# Substitutions in a minibinder against a Pseudomonas LysR family regulator

A phenylalanine near the C-terminus of the target, a LysR family regulator from Pseudomonas, offers an aromatic resting place for the first helix of a 68-residue minibinder. The binder also has a second helix, two strands and a C-terminal tail. All structures and changes in binding described here come from computation, not experiment.

Target sequence: MNCESSTQLLLRQDLDLTIVTRKPGDEVGQLLRQERLVWAEAQNAAIHEQNPLPLAMDGMTCFCTQWACNALDARGRDYRLAYNCPSLSTIMAVVNVGLAMTAQLESLVPQDWRILGEAEGLPQLPLLNIMLVRHPNKPSPITECLAEHIIEGFKP

Starting design: QKSLLEIIRRALRRAAEIAEKEGSGDPEAFRRALRRLDQGDDDFLILRRDKNGKLTYVEVFIIFFDDQ

Predicted starting complex, target first:
Amino acid sequence: MNCESSTQLLLRQDLDLTIVTRKPGDEVGQLLRQERLVWAEAQNAAIHEQNPLPLAMDGMTCFCTQWACNALDARGRDYRLAYNCPSLSTIMAVVNVGLAMTAQLESLVPQDWRILGEAEGLPQLPLLNIMLVRHPNKPSPITECLAEHIIEGFKP
Amino acid sequence: QKSLLEIIRRALRRAAEIAEKEGSGDPEAFRRALRRLDQGDDDFLILRRDKNGKLTYVEVFIIFFDDQ
Repeated sequence: MNCESSTQLLLRQDLDLTIVTRKPGDEVGQLLRQERLVWAEAQNAAIHEQNPLPLAMDGMTCFCTQWACNALDARGRDYRLAYNCPSLSTIMAVVNVGLAMTAQLESLVPQDWRILGEAEGLPQLPLLNIMLVRHPNKPSPITECLAEHIIEGFKP
Repeated sequence: QKSLLEIIRRALRRAAEIAEKEGSGDPEAFRRALRRLDQGDDDFLILRRDKNGKLTYVEVFIIFFDDQ
């Protein structure tokens, strides 16, 4: 499951290294990059013109889903969680065939999707920090090697 | 900008190469993680070890934390 609570994740002793996404102002881990969370749909699907908006998301236990839904609630925009998707690949499959729209990190949005914003009546979503968390239980040279290559990959 | 997934794939390939060359860890654990990502599995990195410290399981794991 991709959406564990931060408390549960930080208490797990079987982890060496995790990559987490958090709102700004959280000091756990090392910052890799900031990214926008964006609304997106398949290029020609015009899903944003539907009411209620059909969403493909990873359920209400996922904080990304909660953030997206809270933003729509604040705007007064009707939506339904039409597809409860257990993975990014399932979200992509549903969105690709034009059944729903989603909210996703900008760098994960395929080039043949359309990113939506205020012009389409959608609220701004938060800027998120992608963080690398090293768990203290098992420091090892190969884990640190992997961590360093991840960090290097995020450099411009 | 480079996607998060592509960055992770490159890092896993590199870690597998280093593990094989240096005889440290289990290079196949990193290769299994790569195959999962190529199959569209969006889990992000969890490393698990046996009692001897050898990697027995690699899973990539993205967590969206609750913002207090």

That phenylalanine, target Phe154, initially meets binder Leu4 and Ile7, while the tail runs beside target Val20 and Thr21. Each candidate carries substitutions in the incumbent, the best binder design up to that point.

(1) The first candidate combines K2N, A19L, F64W and F65H. Binder Lys2 hydrogen-bonds to target Arg33 and Gly153, Ala19 grazes target Ile142, and the two phenylalanines cover a target surface including Val20, Thr21 and Trp67. The candidate ranks lower than the starting design. It has no reliably modelled pose, so contacts cannot explain the loss.

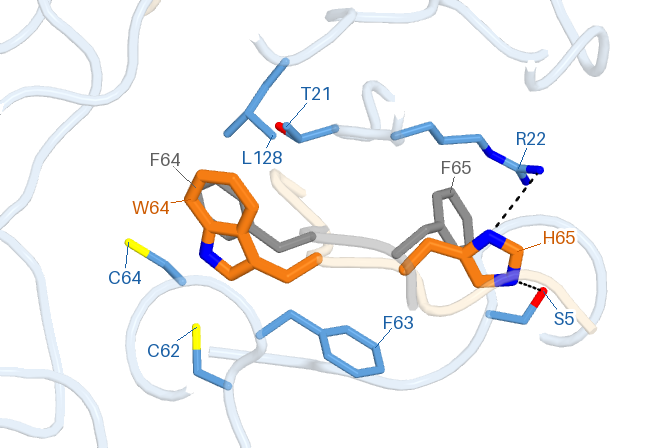
F64W and F65H near target Thr21, Arg22, Cys64 and Leu128, with old side chains gray, new ones orange and target residues blue. These views use one predicted model apiece and draw its polar contacts as dashes; the description keeps to bonds found in a majority of the models.

(2) F30M, R49Y and D66E come next. Binder Arg49 forms a salt bridge with target Asp16 and hydrogen bonds with Ser140 and Thr143, while binder Phe30 and Asp66 meet target Ile142 and Phe63, respectively. The set is predicted to be severely damaging. No dependable pose emerges. Tyrosine cannot keep the salt bridge, a plausible cost that is not tested alone.

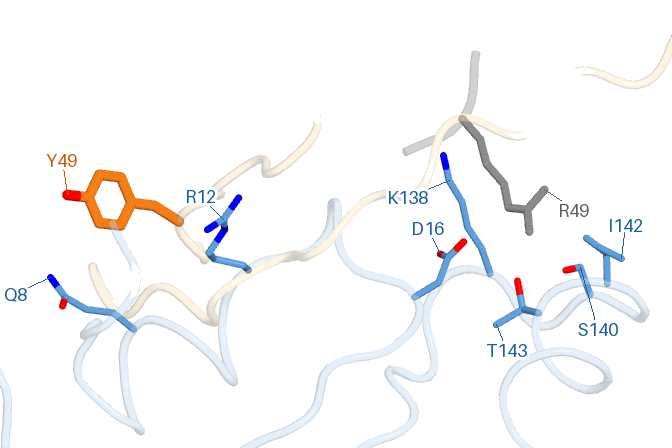
R49Y, laid onto the incumbent's pose, near target Asp16, Ser140 and Thr143.

(3) L5K, R14G and I62Q replace a leucine against target Leu108, an arginine against target His149 and an isoleucine with only marginal contacts. Together they are predicted to weaken binding. The binder's placement becomes uncertain. A charge beside target Leu108 or a helix-loosening glycine might contribute.

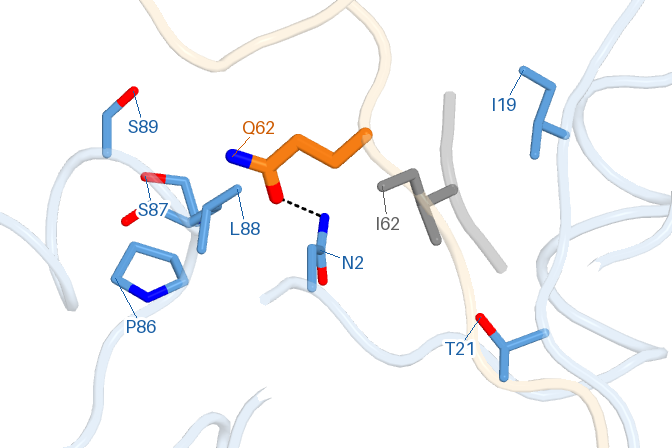
I62Q with target Asn2, Ile19, Thr21 and Leu88.

(4) S3K, L5W and I8W alter residues that lie on target Ser107, Leu108 and Ile19, respectively. This candidate ranks far lower, and the starting design remains the incumbent. Two tryptophans may overcrowd the helix's contact face, although there is no trustworthy pose to confirm it.

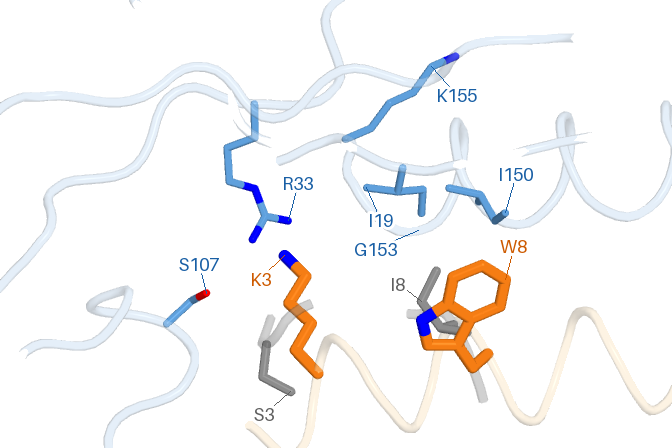
I8W and S3K with target Ile19, Arg33, Ser107 and Ile150.

(5) F65N removes a ring that contacts target Ser5, Ser6, Leu9, Val20 and Arg22, at a position whose backbone pairs with target Thr21. The substitution is predicted to be damaging. Binder Asn65 hydrogen-bonds to target Ser6 and touches Phe63, but the backbone pairing disappears. While the tail follows this path, a nonpolar side chain probably helps hold it against the target strand.

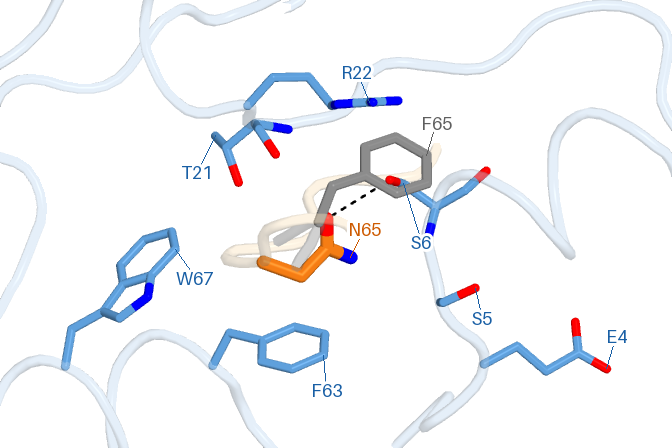
F65N with target Ser6, Thr21, Arg22 and Phe63.

(6) I18F, L45I and F65L change that same tail position, an isoleucine on target Cys145 and a leucine on target Leu17 and Leu146. The candidate ranks higher and becomes the incumbent. Binder Phe18 spreads over target Pro141, Ile142 and Cys145, Leu65 preserves the pairing with target Thr21, and binder Ile45 makes no consistent contact. Broader nonpolar coverage by Phe18 may explain the gain, but its share is not isolated.

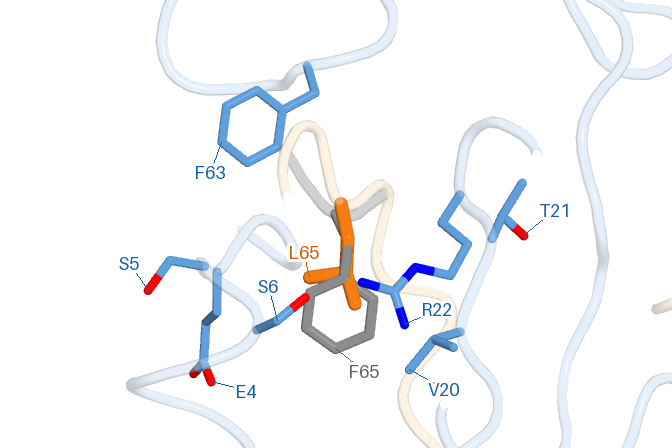
F65L with target Glu4, Ser6, Val20, Thr21 and Arg22.

(7) K2Y, I62S, F64N and D66L are applied together. Binder Lys2 bonds to target Arg33 and Gly153, Ile62 skims target Ile19, Phe64 sits among target Cys3, Thr21, Cys64, Trp67 and Leu128, and binder Asp66 meets target Phe63. The combination is predicted to weaken binding greatly. The binder shifts, its Tyr2 loses the bond to target Gly153, its Asn64 only brushes target Cys3, and its Leu66 moves to target Val20. Losing the ring's packing is probably costly in this tail arrangement.

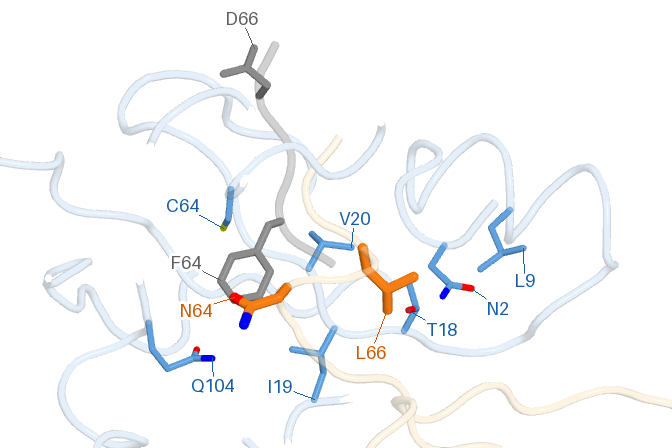
F64N and D66L near target Ile19, Val20 and Cys64, with the incumbent laid onto the new pose.

(8) This candidate carries I7V, F44L, F64M and Q68L. Binder Ile7 contacts target Ile150, Gly153 and Phe154, Phe64 occupies the patch around target Trp67, Gln68 touches target Asp26, and binder Phe44 has no regular partner. It ranks lower. Binder Val7 keeps its contacts, but the pose moves and Met64 and Leu68 are disengaged, suggesting that the tail has lost its hold.

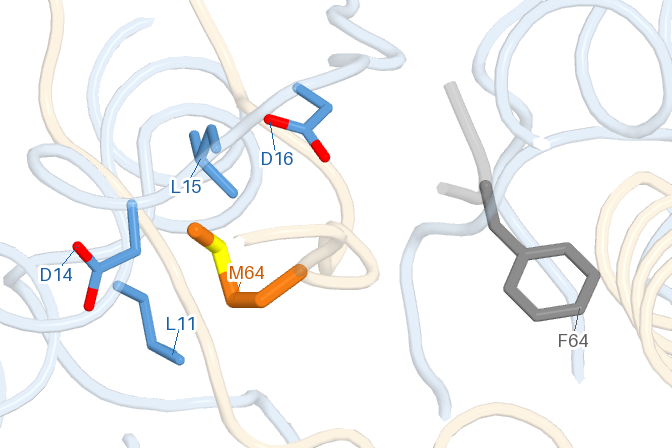
F64M near target Leu11, Asp14, Leu15 and Asp16, with the incumbent laid onto the new pose.

(9) L65K replaces the leucine that lies against target Glu4, Ser6, Val20 and Arg22 and pairs with Thr21. It is predicted to weaken binding. Binder Lys65 finds no stable contact, and its neighbour Phe64 leaves target Leu128. As with asparagine, a polar side chain seems poorly suited to holding the tail on this surface.

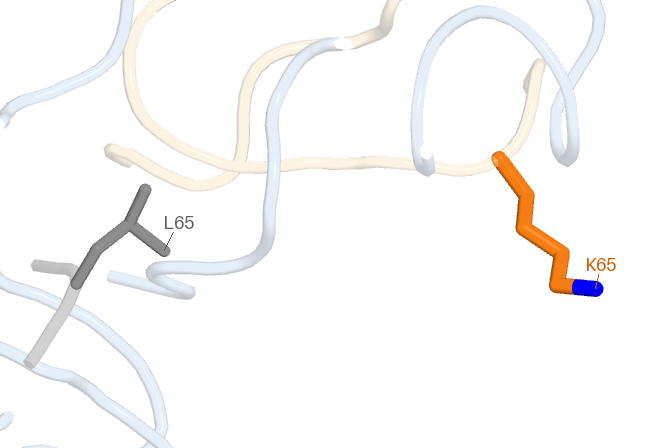
L65K, with the incumbent laid onto the new pose and no target residue near enough to draw.

(10) R48Y exchanges an arginine that forms a salt bridge with target Asp14 but also lies near the positive charge of target Arg12. The substitution is predicted to be advantageous and is carried forward. Binder Tyr48 rests on target Ile142, and binder Thr56 gains contacts with target Asp16 and Ile142 as binder Leu47 releases Asp16. Relief of repulsion and the rearranged packing probably outweigh the lost salt bridge.

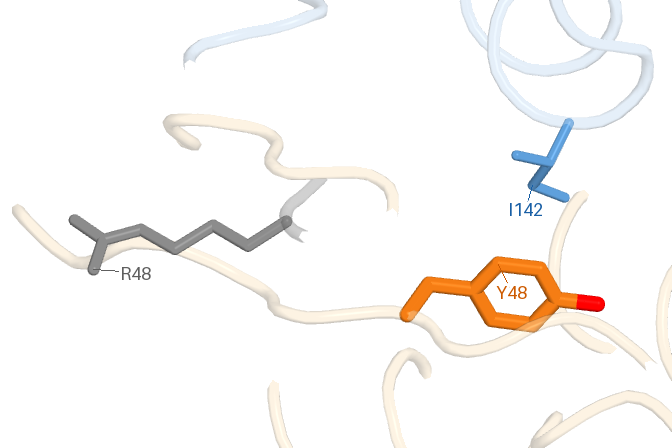
R48Y beside target Ile142, with the incumbent laid onto the new pose.

(11) L4V, I63M, L65G and D66S follow. Binder Leu4 contacts target Ile19 and Phe154, binder Ile63 and Leu65 both meet target Val20 and pair with Thr21, and binder Asp66 touches target Phe63. The candidate ranks higher and takes over as incumbent. The tail rearranges: Met63 reaches target Gln104, Leu105 and Leu108, Gly65 makes little contact, and Ser66 pairs with target Ser5. Binder Glu59 and Phe61 gain backbone bonds to target Ile19, and binder Val4 meets target Ile130 and Phe154. The new pairing and methionine packing may together make a side chain at position 65 unnecessary.

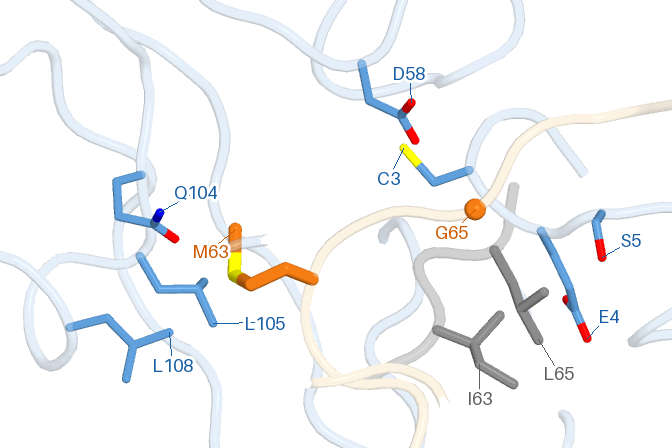
I63M and L65G near target Cys3, Gln104, Leu105 and Leu108, with the previous design laid onto the new pose.

(12) R14G, Y57F, V60I and M63Q affect an arginine on target His149, a tyrosine paired with target Asp16 and Leu17, a valine grazing target Ile19, and the newly placed methionine. The set is predicted to be damaging. Binder Phe57 and Ile60 behave much like their predecessors, whereas Gly14 and Gln63 make only faint contacts. Lost packing at either of those two positions is a likely cause.

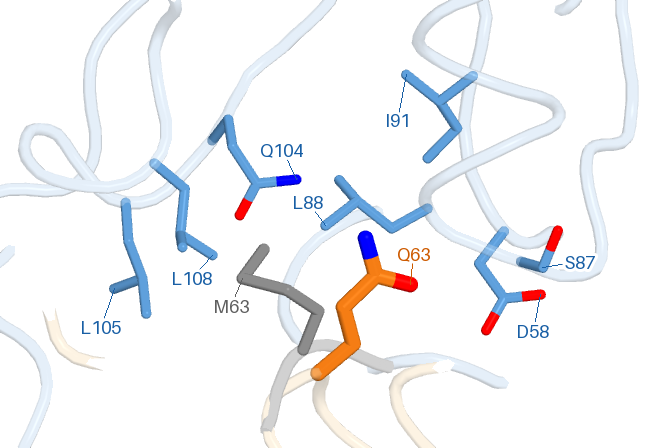
M63Q with target Ile91, Gln104, Leu105 and Leu108.

(13) I7T, E59D, F64Y and D67V are tested together. Binder Ile7 lies on target Ile150, Gly153 and Phe154, Glu59 on target Leu15 and Thr18, and Phe64 now on target Cys62, Cys64 and Ile91, while binder Asp67 is nearly free. The candidate ranks lower. Binder Asp59 and Val67 add hydrogen bonds to target Thr18 and Thr61, respectively, but Thr7 loses target Ile150 and Tyr64 loses target Ile91. The added bonds apparently fail to repay the lost nonpolar contact.

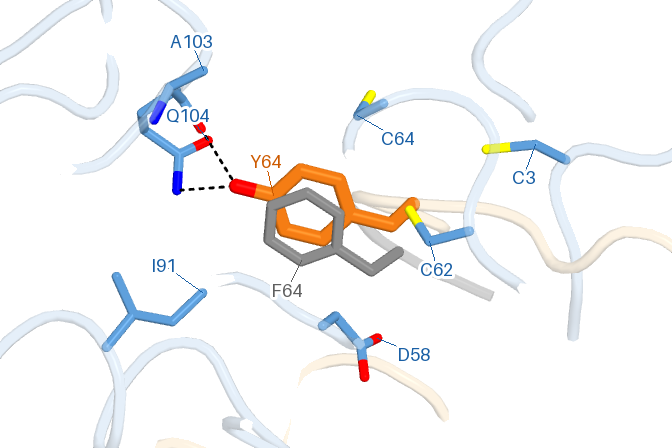
F64Y with target Cys3, Cys62, Cys64 and Ile91.

(14) R14E reverses the charge of the helix residue lying against target His149. It is predicted to be tolerated, ranking about level, and the incumbent stays. Binder Glu14 keeps the same contact, which suggests that the sign of the charge matters little here.

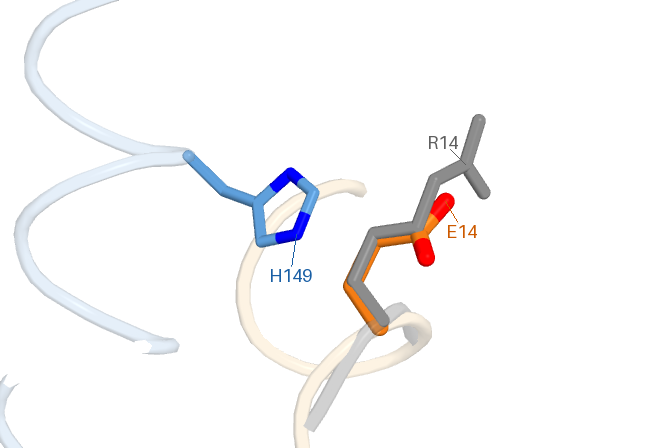
R14E beside target His149.

(15) Y48N, T56V, Y57R and E59H alter the binder's strands. Tyr48 and Thr56 touch target Ile142, while Tyr57 and Glu59 lie on target Leu15 and pair with the target backbone. The ranking is essentially unchanged, and the set is not kept. All those contacts survive. Backbone pairing probably accommodates varied side chains, and binder position 48 seems not to require a ring.

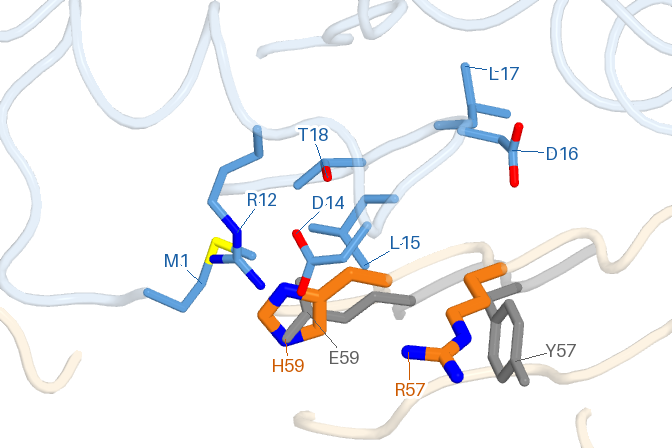
E59H and Y57R with target Met1, Leu15, Asp16, Leu17 and Thr18.

(16) G40Y, V58F, F61Q and D67N are combined. Binder Gly40 just reaches target Leu88 and Ser89, Val58 contacts target Leu17 and Leu146, Phe61 lies on target Cys3 and Val20, and binder Asp67 is scarcely engaged. The set is predicted to strengthen binding and enters the incumbent. Binder Tyr40 covers target Leu88, Ser89 and Met92 and forms a backbone bond with Ser89, while binder Phe58 adds target Ile142 and Thr143. Binder Gln61 retains backbone pairing with target Ile19 and Thr21, and Asn67 stays peripheral. The two new rings plausibly fill unused surface, though neither is tested alone.

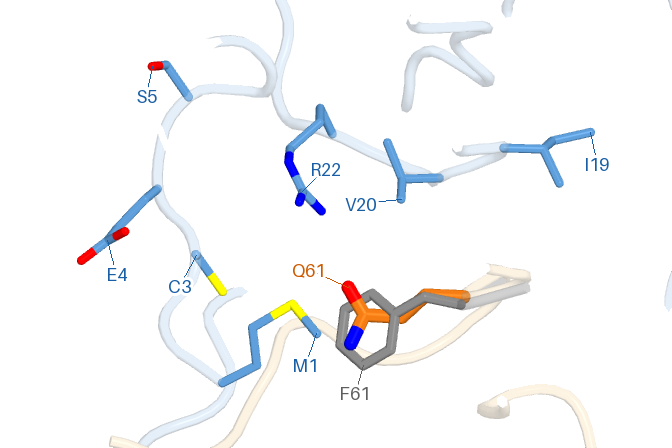
F61Q with target Cys3, Ile19 and Val20.

(17) Y57K, E59R and F64N replace two strand residues on target Leu15 and a ring now against target Asp58, Ser87, Leu88 and Ile91. The substitutions are predicted to be tolerated, with no clear gain, so the incumbent stands. Strand pairing persists and binder Arg59 hydrogen-bonds to target Gln13, while binder Asn64 makes only glancing contact. The ring may be dispensable in this arrangement, or the other substitutions may offset its loss.

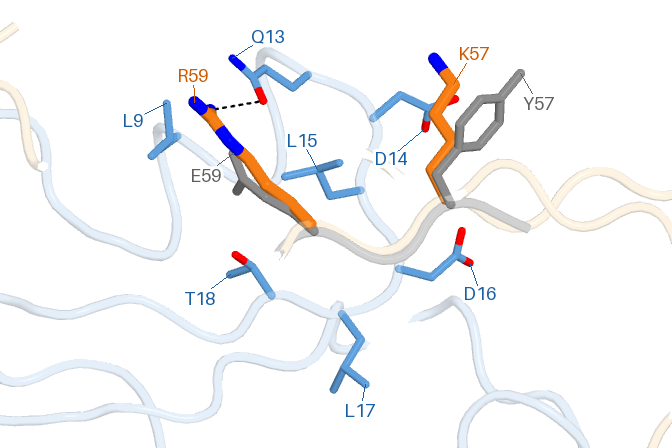
E59R and Y57K with target Gln13, Leu15, Asp16, Leu17 and Thr18.

The best design overall is candidate 16, which ranks far higher than the start. Relative to the starting design it carries L4V, I18F, G40Y, L45I, R48Y, V58F, F61Q, I63M, F65G, D66S and D67N, and its interface is predicted with confidence.

Final design: QKSVLEIIRRALRRAAEFAEKEGSGDPEAFRRALRRLDQYDDDFIILYRDKNGKLTYFEVQIMFGSNQ

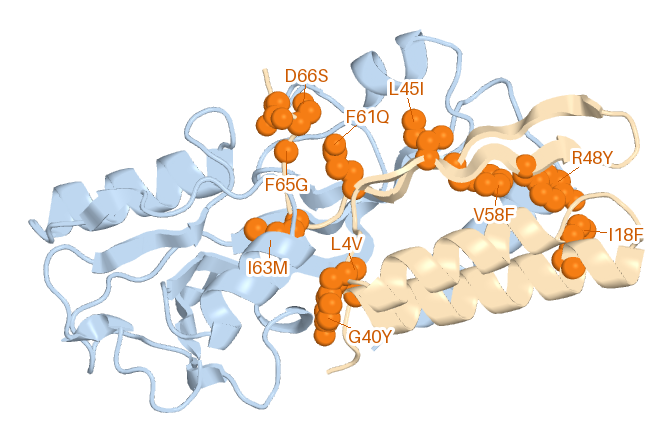
The final complex, with the target pale blue, the binder pale orange and side chains that differ from the start as orange spheres.

The predictions favor a binder whose second strand pairs with target Asp16, Leu17, Ile19 and Thr21 through the backbone of positions 57, 59 and 61. These positions accept polar side chains, and 57 and 59 accept charged ones.

Around that strand, the favored contacts are mostly nonpolar. Aliphatic residues at binder positions 4, 5, 7 and 8 cover target Ile19, Leu108 and Phe154. Rings at 18 and 58 and an uncharged residue at 48 surround target Ile142, a tyrosine at 40 covers target Leu88 and Met92, and a methionine at 63 reaches target Leu105. Of the adopted substitutions, only R48Y is tested alone, so the other preferences are inferred from combinations.

The predictions disfavor asparagine or lysine at binder position 65 while the tail lies along target Val20 and Thr21. They also disfavor combinations that put tryptophans or glycine on the first helix's contact face, replace binder Arg49 in the starting pose, or make position 7 or 63 polar. The tail's needs appear to depend on its path: replacing binder Phe64 accompanies losses in earlier designs, but is tolerated in one combination once the rest of the interface has grown.